The binder covered a mostly helical surface toward the C-terminal end of a Cro/C1-type HTH DNA-binding domain-containing protein from Filimonas lacunae. That surface offered a mixture of charged, aromatic and aliphatic side chains, along with exposed backbone in the neighbouring loops.

The target sequence: MPRNSTYVKEGILTGKIKTWEQIFDLYSISWIALDSGFRNATLRKKSRDTADFNAKETLKLAALFGLTYGQLHKFNLKCTGNKEYFK

The starting design, a 75-residue minibinder: MKAIKKYLRDAFKSGDVTLRELYEILKRALEMYPGEVTEDKVNDVFMAFLKAIDESGELGENAPENFEKAVKAVQ

Backbone model:
Amino acid sequence: MPRNSTYVKEGILTGKIKTWEQIFDLYSISWIALDSGFRNATLRKKSRDTADFNAKETLKLAALFGLTYGQLHKFNLKCTGNKEYFK
Amino acid sequence: MKAIKKYLRDAFKSGDVTLRELYEILKRALEMYPGEVTEDKVNDVFMAFLKAIDESGELGENAPENFEKAVKAVQ
């Protein structure tokens, strides 16, 4: 089971990672859940509708990936396609 | 500006604000701020607010200051 936060960080910053499924290819959902204190099912659900992450959750995941809050927040907005965000 | 500061502090109090909710909170705050409110302005202020969080290293404790900084950066 992969657990590579550095590859996640670099992939997000360079734009090579565009989805949470691509994150899970490098850092398994089970490891992220354990390392961040998420329940696996909750992380799975929110990874599919990233606008549902709250600020506290986003800060914790950003720290886990070595990103700033703003960097992960922007990534999660891009995952929503921005349309639902502006309703 | 006192009403805006209270609104922002209350909104960020728990840290439970979702990404969806954050946009609406900033839009509401901007509607309380002097000047015309357009979608482009809300989007620009929102992105500047994220930058202000990154620069301050704080999520919600300085939300009023981050908001004011963001609005001025867009002017």
């Amino acid at each position: 089971m992969p657990r590579n936060s550095t590859y996640v960080k670099e992939g997000i910053l360079t734009g090579k990672i565009k989805t949470w499924e691509q994150i899970f290819d490098l850092y398994s959902i089970s490891w992220i859940a354990l390392d961040s204190g998420f329940r696996n099912a909750t992380l799975r659900k929110k990874s599919r509708d990233t606008a549902d992450f709250n600020a506290k959750e986003t800060l914790k995941l950003a720290a886990l990936f070595g990103l700033t809050y703003g960097q992960l927040h922007k990534f999660n907005l891009k995952c929503t396609g921005n349309k639902e965000y502006f309703k | 500006m006192k009403a805006i500061k209270k609104y922002l502090r209350d909104a960020f109090k728990s840290g439970d604000v979702t990404l969806r909710e954050l946009y609406e909170i900033l839009k509401r705050a901007l509607e309380m701020y002097p000047g015309e409110v357009t979608e482009d302005k809300v989007n620009d202020v929102f992105m500047a607010f994220l930058k202000a969080i990154d620069e301050s290293g704080e999520l919600g404790e300085n939300a009023p200051e981050n908001f004011e900084k963001a609005v001025k950066a867009v002017q």

All structures and binding outcomes here were predicted from modelled complexes, and none was measured. Each design added one or two swaps to the best design so far, the incumbent, and was compared with it.

## Design 1: Asn43 and Asp54

With arginine in place of Asn43 and glutamate in place of Asp54, predicted binding decreased. Both positions lay in the binder's third helix. Asn43 had made no steady contact, whereas Asp54 had hydrogen-bonded to the target's Thr68 and the backbone of Gly70. A longer glutamate may have overshot those partners, but the complex could not be modelled reliably and neither swap could be blamed alone.

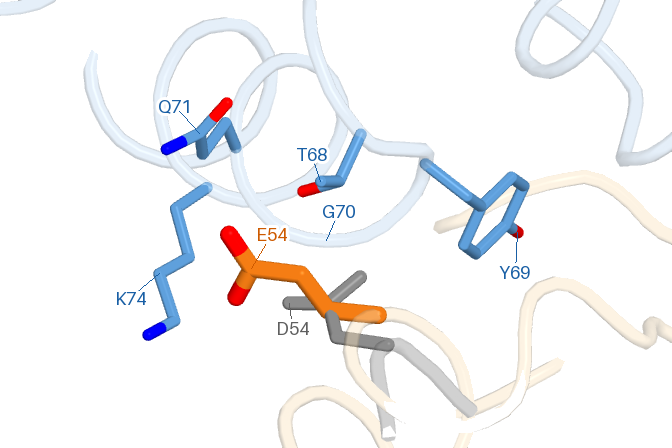
Glutamate in place of Asp54, laid onto the earlier pose near target Thr68 and Gly70, with the old side chain gray, the new one orange and target residues blue. Throughout, dashed lines are the polar contacts of just the one model drawn; only those that persist from model to model count as bonds in the text.

## Design 2: Leu19

The variant with lysine in place of Leu19 was predicted to be a much weaker binder than the starting design. Leu19, in the second helix, had nestled against the target's Ala51, His73 and Asn76 while its backbone bonded to Ala51 and Phe53. Burying a charge there would probably be costly, though no trustworthy pose emerged to show it.

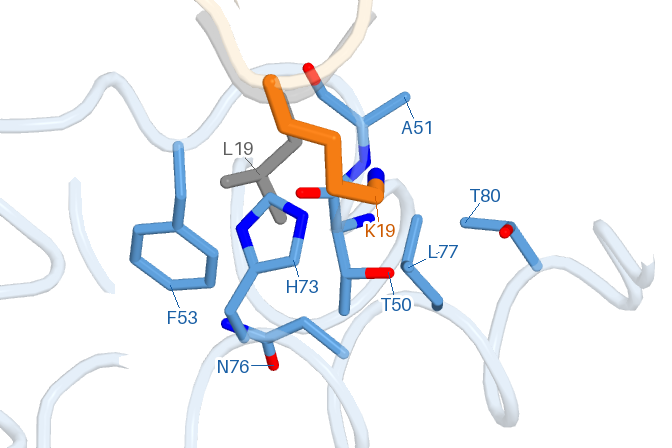
Lysine in place of Leu19, near target Ala51, Phe53, His73 and Asn76.

## Design 3: Val17 and Phe46

Isoleucine in place of Val17, together with leucine in place of Phe46, was modelled as strongly affinity-enhancing. Loop residue 17 kept its backbone bond to the target's Ala55. In the third helix, Phe46 had touched the target's His73 and Leu77, while the smaller leucine touched only Leu77.

Elsewhere, the binder's Leu22 eased away from His73, but its Phe12 and Gly15 gained contacts with Ala55, and its Asn43 bonded to the backbone of target Phe86. The pair may have let the binder seat itself better. This design became the incumbent.

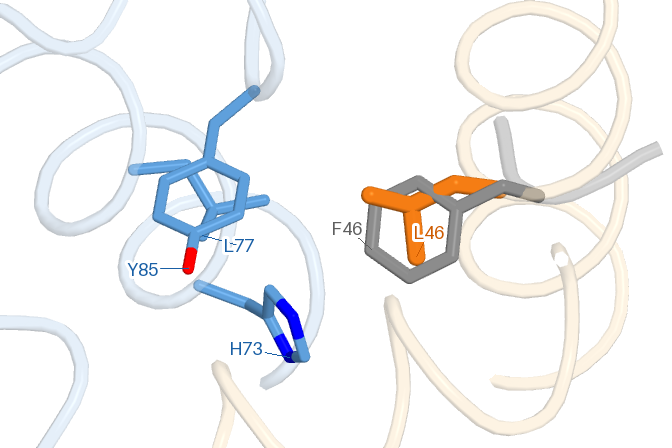
Leucine in place of Phe46, near target His73, Leu77 and Tyr85.

## Design 4: Asn43

Leucine in place of Asn43 gave a weaker predicted hit than the incumbent. The leucine lay against the target's Asn82, Lys83 and Phe86, but could not reproduce asparagine's hydrogen bond to the Phe86 backbone. Other contacts shifted in both directions. The new packing apparently did not repay the lost bond.

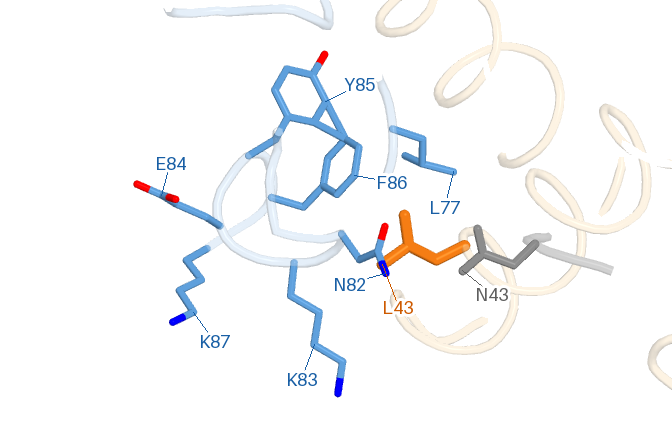
Leucine in place of Asn43, near target Asn82, Lys83 and Phe86.

## Design 5: Leu22 and Leu50

With glutamate in place of Leu22 and tyrosine in place of Leu50, the modelled interaction was strongly disfavoured. Leu22 had only grazed the target's His73, while Leu50, in the third helix, had sat against Tyr69, His73 and Lys74. Both newcomers hydrogen-bonded to His73, and the glutamate also to Tyr69. However, position 50 traded Lys74 for Gly70, and the binder's Phe12, Gly15 and Leu19 each lost a contact. The added bonds seem to have come at the expense of the overall fit.

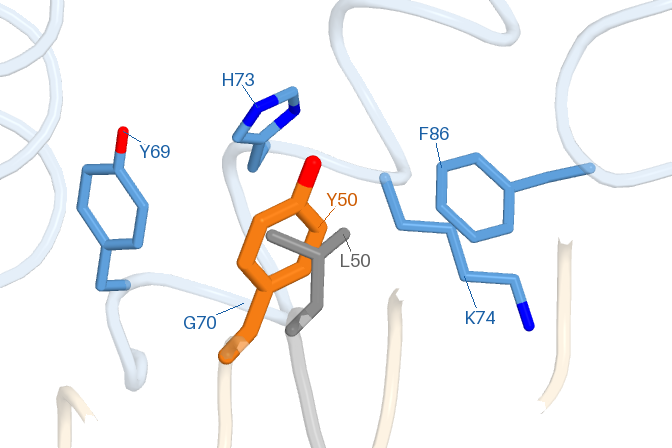
Tyrosine in place of Leu50, near target Tyr69, Gly70, His73 and Lys74.

## Design 6: Asp16

Predicted affinity with lysine in place of Asp16 turned out higher. This loop aspartate had brushed the target's Asn54 and Lys56, and the lysine brushed only Asn54. Such light contacts did not explain the gain, although removing a negative charge may have helped. The swap was carried forward.

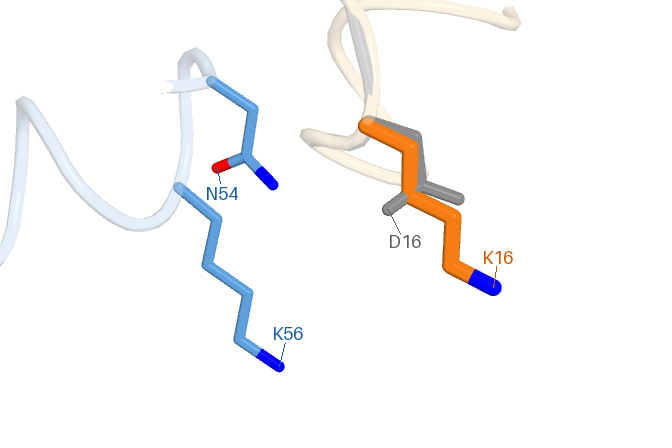
Lysine in place of Asp16, near target Asn54 and Lys56.

## Design 7: Lys5 and Leu30

Leucine in place of Lys5 and alanine in place of Leu30 brought a large increase in predicted binding. Neither position, in the first and second helices respectively, held a steady target contact before or after.

Yet the binder's Lys27 gained a salt bridge to the target's Glu84, and its Glu39 was no longer close to that like charge. Binder Met47 reached target Phe86, and binder Asn43 moved its hydrogen bond to the backbone of target Tyr85. The swaps perhaps acted indirectly, by adjusting how the binder's helices sat together. Both joined the incumbent.

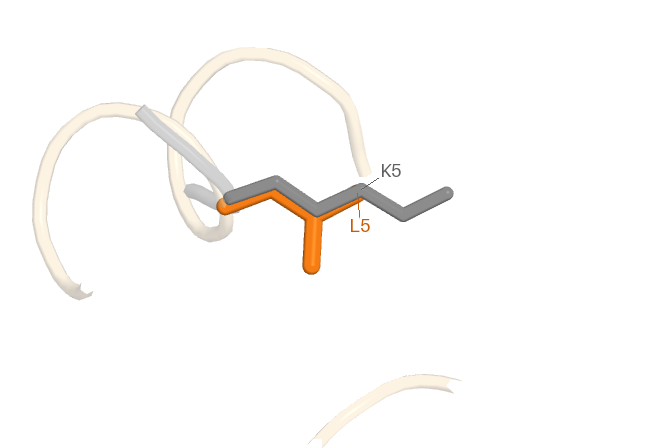
Leucine in place of Lys5, with no target residue close enough to draw.

## Design 8: Lys27 and Leu50

The variant with isoleucine in place of Lys27 and histidine in place of Leu50 was a far weaker binder in the predictions. Isoleucine gave up the salt bridge to the target's Glu84, and the binder's Tyr23 lost its hold on that residue too. Histidine, like tyrosine earlier, exchanged target Lys74 for Gly70. Either the missing charge or a poorly fitting ring could have been responsible.

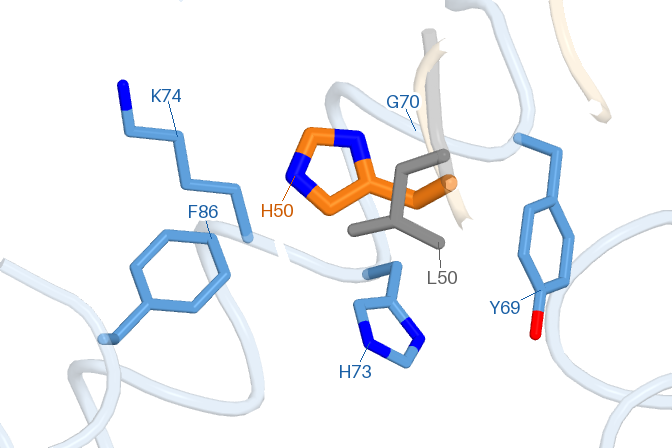
Histidine in place of Leu50, near target Tyr69, Gly70, His73 and Lys74.

## Design 9: Lys16 and Thr18

Leucine in place of Lys16, with glutamine in place of Thr18, was computed to be roughly affinity-preserving. Position 16 still skimmed the target's Asn54, and position 18 still rested on Asp52. These loop positions seemed tolerant, with no strict need for a positive charge at 16. The incumbent stayed.

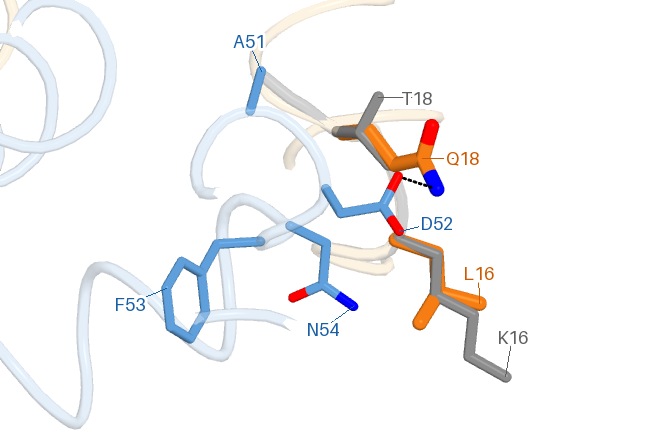
Glutamine in place of Thr18 and leucine in place of Lys16, near target Asp52 and Asn54.

## Design 10: Leu59

Glutamate in place of the binder's Leu59 made a much weaker predicted hit. From its loop, the leucine had covered the target's Ala55, Tyr69 and its own Leu59, a largely nonpolar patch with little to offer a carboxylate. Glutamate made no steady contact, and the binder's Asn43 and Met47 also lost interactions, suggesting that the leucine helped anchor the whole pose.

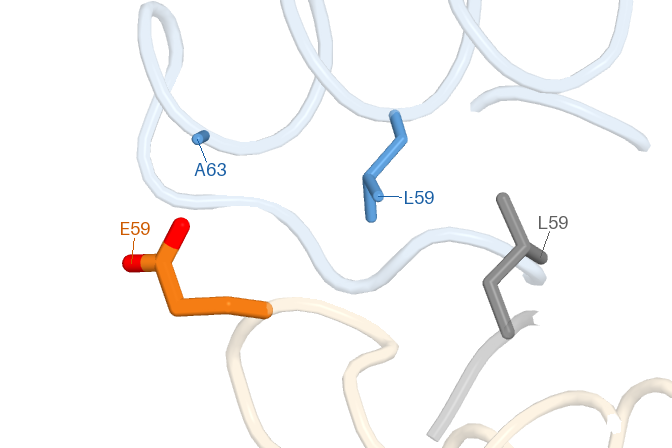
Glutamate in place of binder Leu59, with the old binder laid onto the new pose, near target Leu59 and Ala63.

## Design 11: Leu22 and Tyr23

With tyrosine in place of Leu22 and phenylalanine in place of Tyr23, the interaction was predicted to be heavily disfavoured. Position 22 remained on the fringe of the target's His73. Phenylalanine kept the packing against Glu84 and Tyr85 but lacked the hydroxyl that had bonded to the Glu84 backbone. That loss was a plausible cause, though the extra bulk at 22 may have contributed.

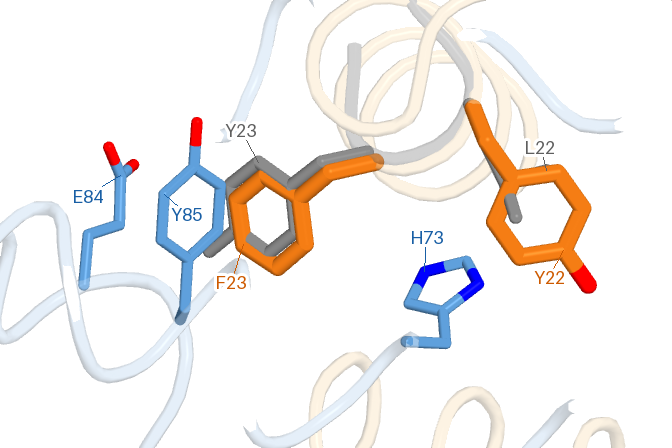
Phenylalanine in place of Tyr23 and tyrosine in place of Leu22, near target His73, Glu84 and Tyr85.

## Design 12: Asp54

Computed affinity with glutamine in place of Asp54 came out far lower. Aspartate had hydrogen-bonded to the target's Thr68 and the backbones of Tyr69 and Gly70, whereas glutamine merely leaned on Thr68. A short carboxylate is well suited to capping the exposed backbone amides at the start of a helix. Since glutamate had also appeared in a losing design, length may have mattered as well as charge.

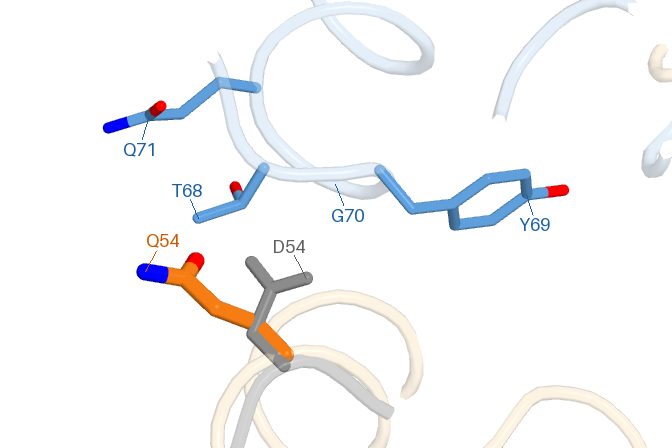
Glutamine in place of Asp54, near target Thr68, Tyr69 and Gly70.

## Design 13: Asp44

Serine in place of Asp44 produced a large decrease in predicted binding. Neither side chain had a steady target contact, so the cause was unclear. Next door in the third helix, however, Asn43 lost its bond to the target's Tyr85 backbone and its contact with Lys87, hinting that the aspartate helped hold this region in position.

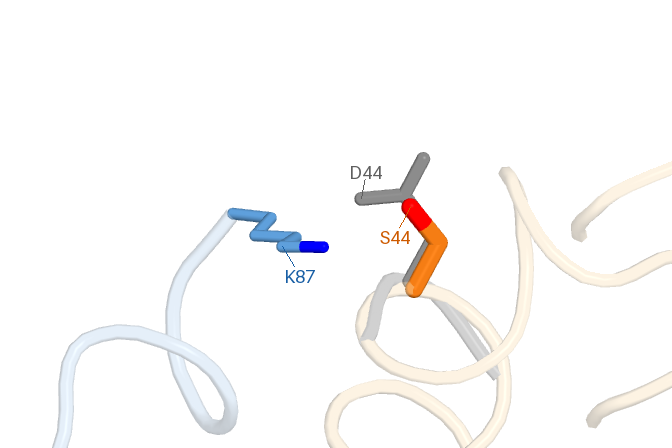
Serine in place of Asp44, near target Lys87.

## Design 14: Lys16 and Lys41

The variant with glutamate in place of Lys16 and leucine in place of Lys41 was expected to bind far more weakly than the incumbent. Lys16 had only brushed the target's Asn54, Lys41 in the third helix had no steady contact, and the new pose was too uncertain to interpret. A penalty for acid at 16 would fit the earlier gain from replacing aspartate, but the swaps were not separated.

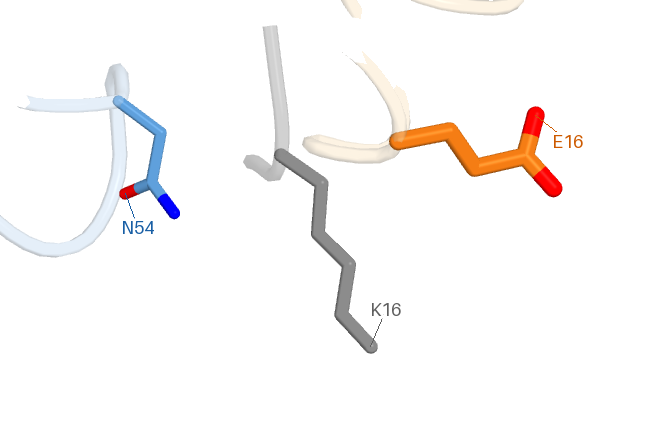
Glutamate in place of Lys16, near target Asn54.

## Design 15: Ser14 and Ile53

Phenylalanine in place of both Ser14 and Ile53 was modelled as sharply affinity-lowering. Ser14, in the first helix, had grazed the target's Lys56, and Ile53, in the third, had pressed against Tyr69. Neither ring found a steady contact, and the binder's Leu59 lost Tyr69 as well. The added bulk may have disrupted packing around that tyrosine.

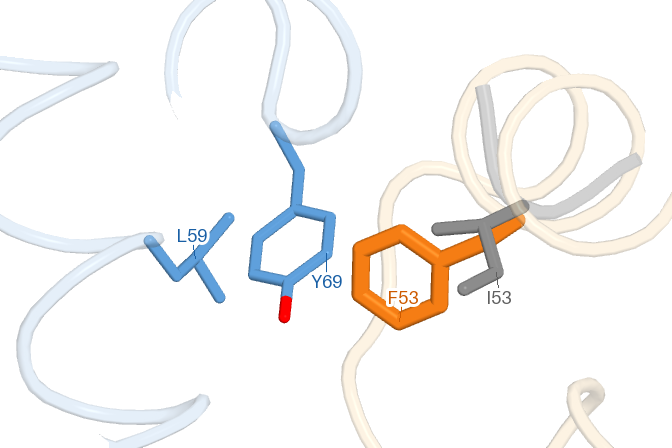
Phenylalanine in place of Ile53, near target Leu59 and Tyr69.

## Design 16: Leu22 and Asn43

Tryptophan in place of Leu22 and tyrosine in place of Asn43 yielded a far weaker hit in the predictions. Tryptophan settled against the target's His73, and tyrosine against Tyr85, Phe86 and Lys87. But the bond to the Tyr85 backbone disappeared, as did binder Met47's contact with Phe86. As with leucine at 43, packing seemed a poor substitute for a hydrogen bond, although the tryptophan could have shared the blame.

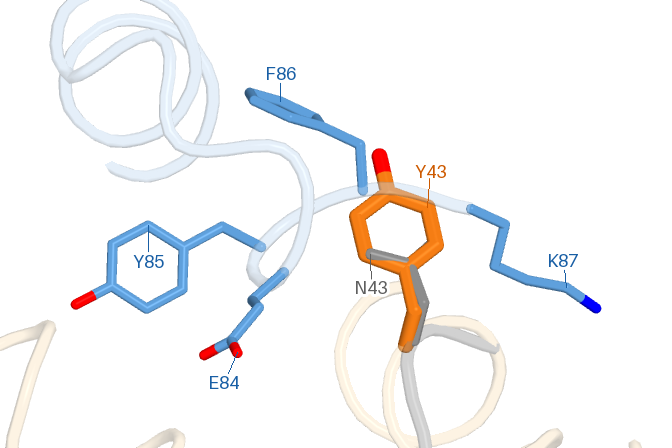
Tyrosine in place of Asn43, near target Tyr85, Phe86 and Lys87.

## Design 17: Phe12

With isoleucine in place of Phe12, the computed interaction was strongly disfavoured. The phenylalanine had reached from the first helix to the target's Ala55, and the shorter, branched isoleucine apparently could not span that gap. The binder's Asn43 also lost its bond to target Tyr85, suggesting a wider shift.

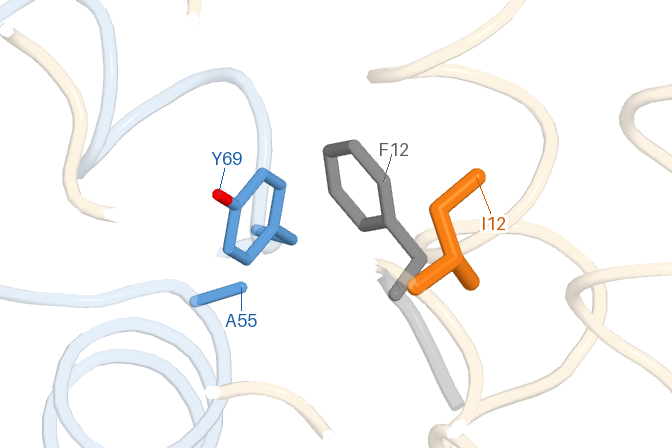
Isoleucine in place of Phe12, near target Ala55 and Tyr69.

## Design 18: Ser14 and Met47

Predicted affinity with glycine in place of Ser14 and leucine in place of Met47 turned out much lower. Methionine had stretched from the third helix to both Lys74 and Phe86 of the target, while leucine reached only Lys74. Glycine lost serine's faint touch on target Lys56 and may have loosened the first helix, so either swap could have hurt.

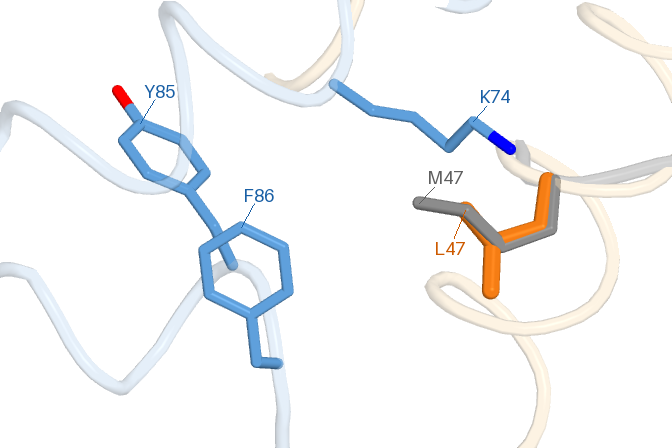
Leucine in place of Met47, near target Lys74, Tyr85 and Phe86.

## What the predictions favor

Design 7 was the best overall, with a confidently modelled interface and far better predicted binding than the start. It carried Leu5, Lys16, Ile17, Ala30 and Leu46.

Its sequence: MKAILKYLRDAFKSGKITLRELYEILKRAAEMYPGEVTEDKVNDVLMAFLKAIDESGELGENAPENFEKAVKAVQ

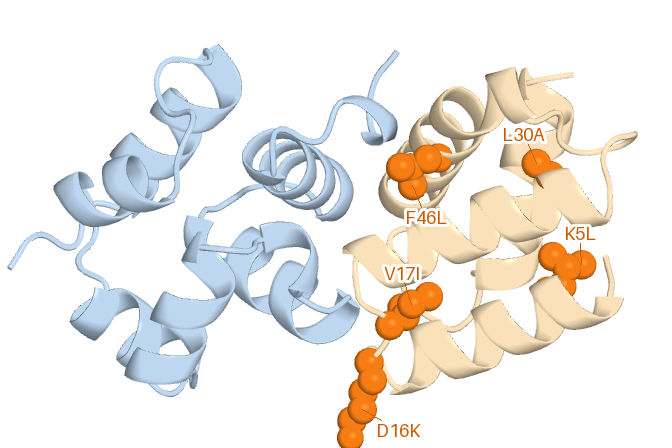
The whole final complex, with the target pale blue, the binder pale orange and side chains that differ from the start as orange spheres.

The predictions favored a nonpolar centre: binder Leu19 against target Ala51, His73 and Leu77, Phe12 reaching Ala55, and Leu50, Ile53 and Leu59 around Tyr69, with the long, flexible Met47 spanning Lys74 and Phe86.

Around it they favored well-placed polar groups. The binder's short Asp54 met the target's Thr68 to Gly70, while Tyr23 and Asn43 bonded to the backbones of Glu84 and Tyr85. Binder Lys27 paired with target Glu84, and Arg20, never varied, with Asp49 and Asp52. Binder residues 15, 17 and 19 added backbone-to-backbone bonds.

The changes to avoid were charges at binder positions 19 and 59, a longer side chain at 54, serine at 44, and trading hydrogen bonds for packing at 43. On less direct evidence, the predictions also favored keeping acids away from 16 and rings away from 22, 50 and 53.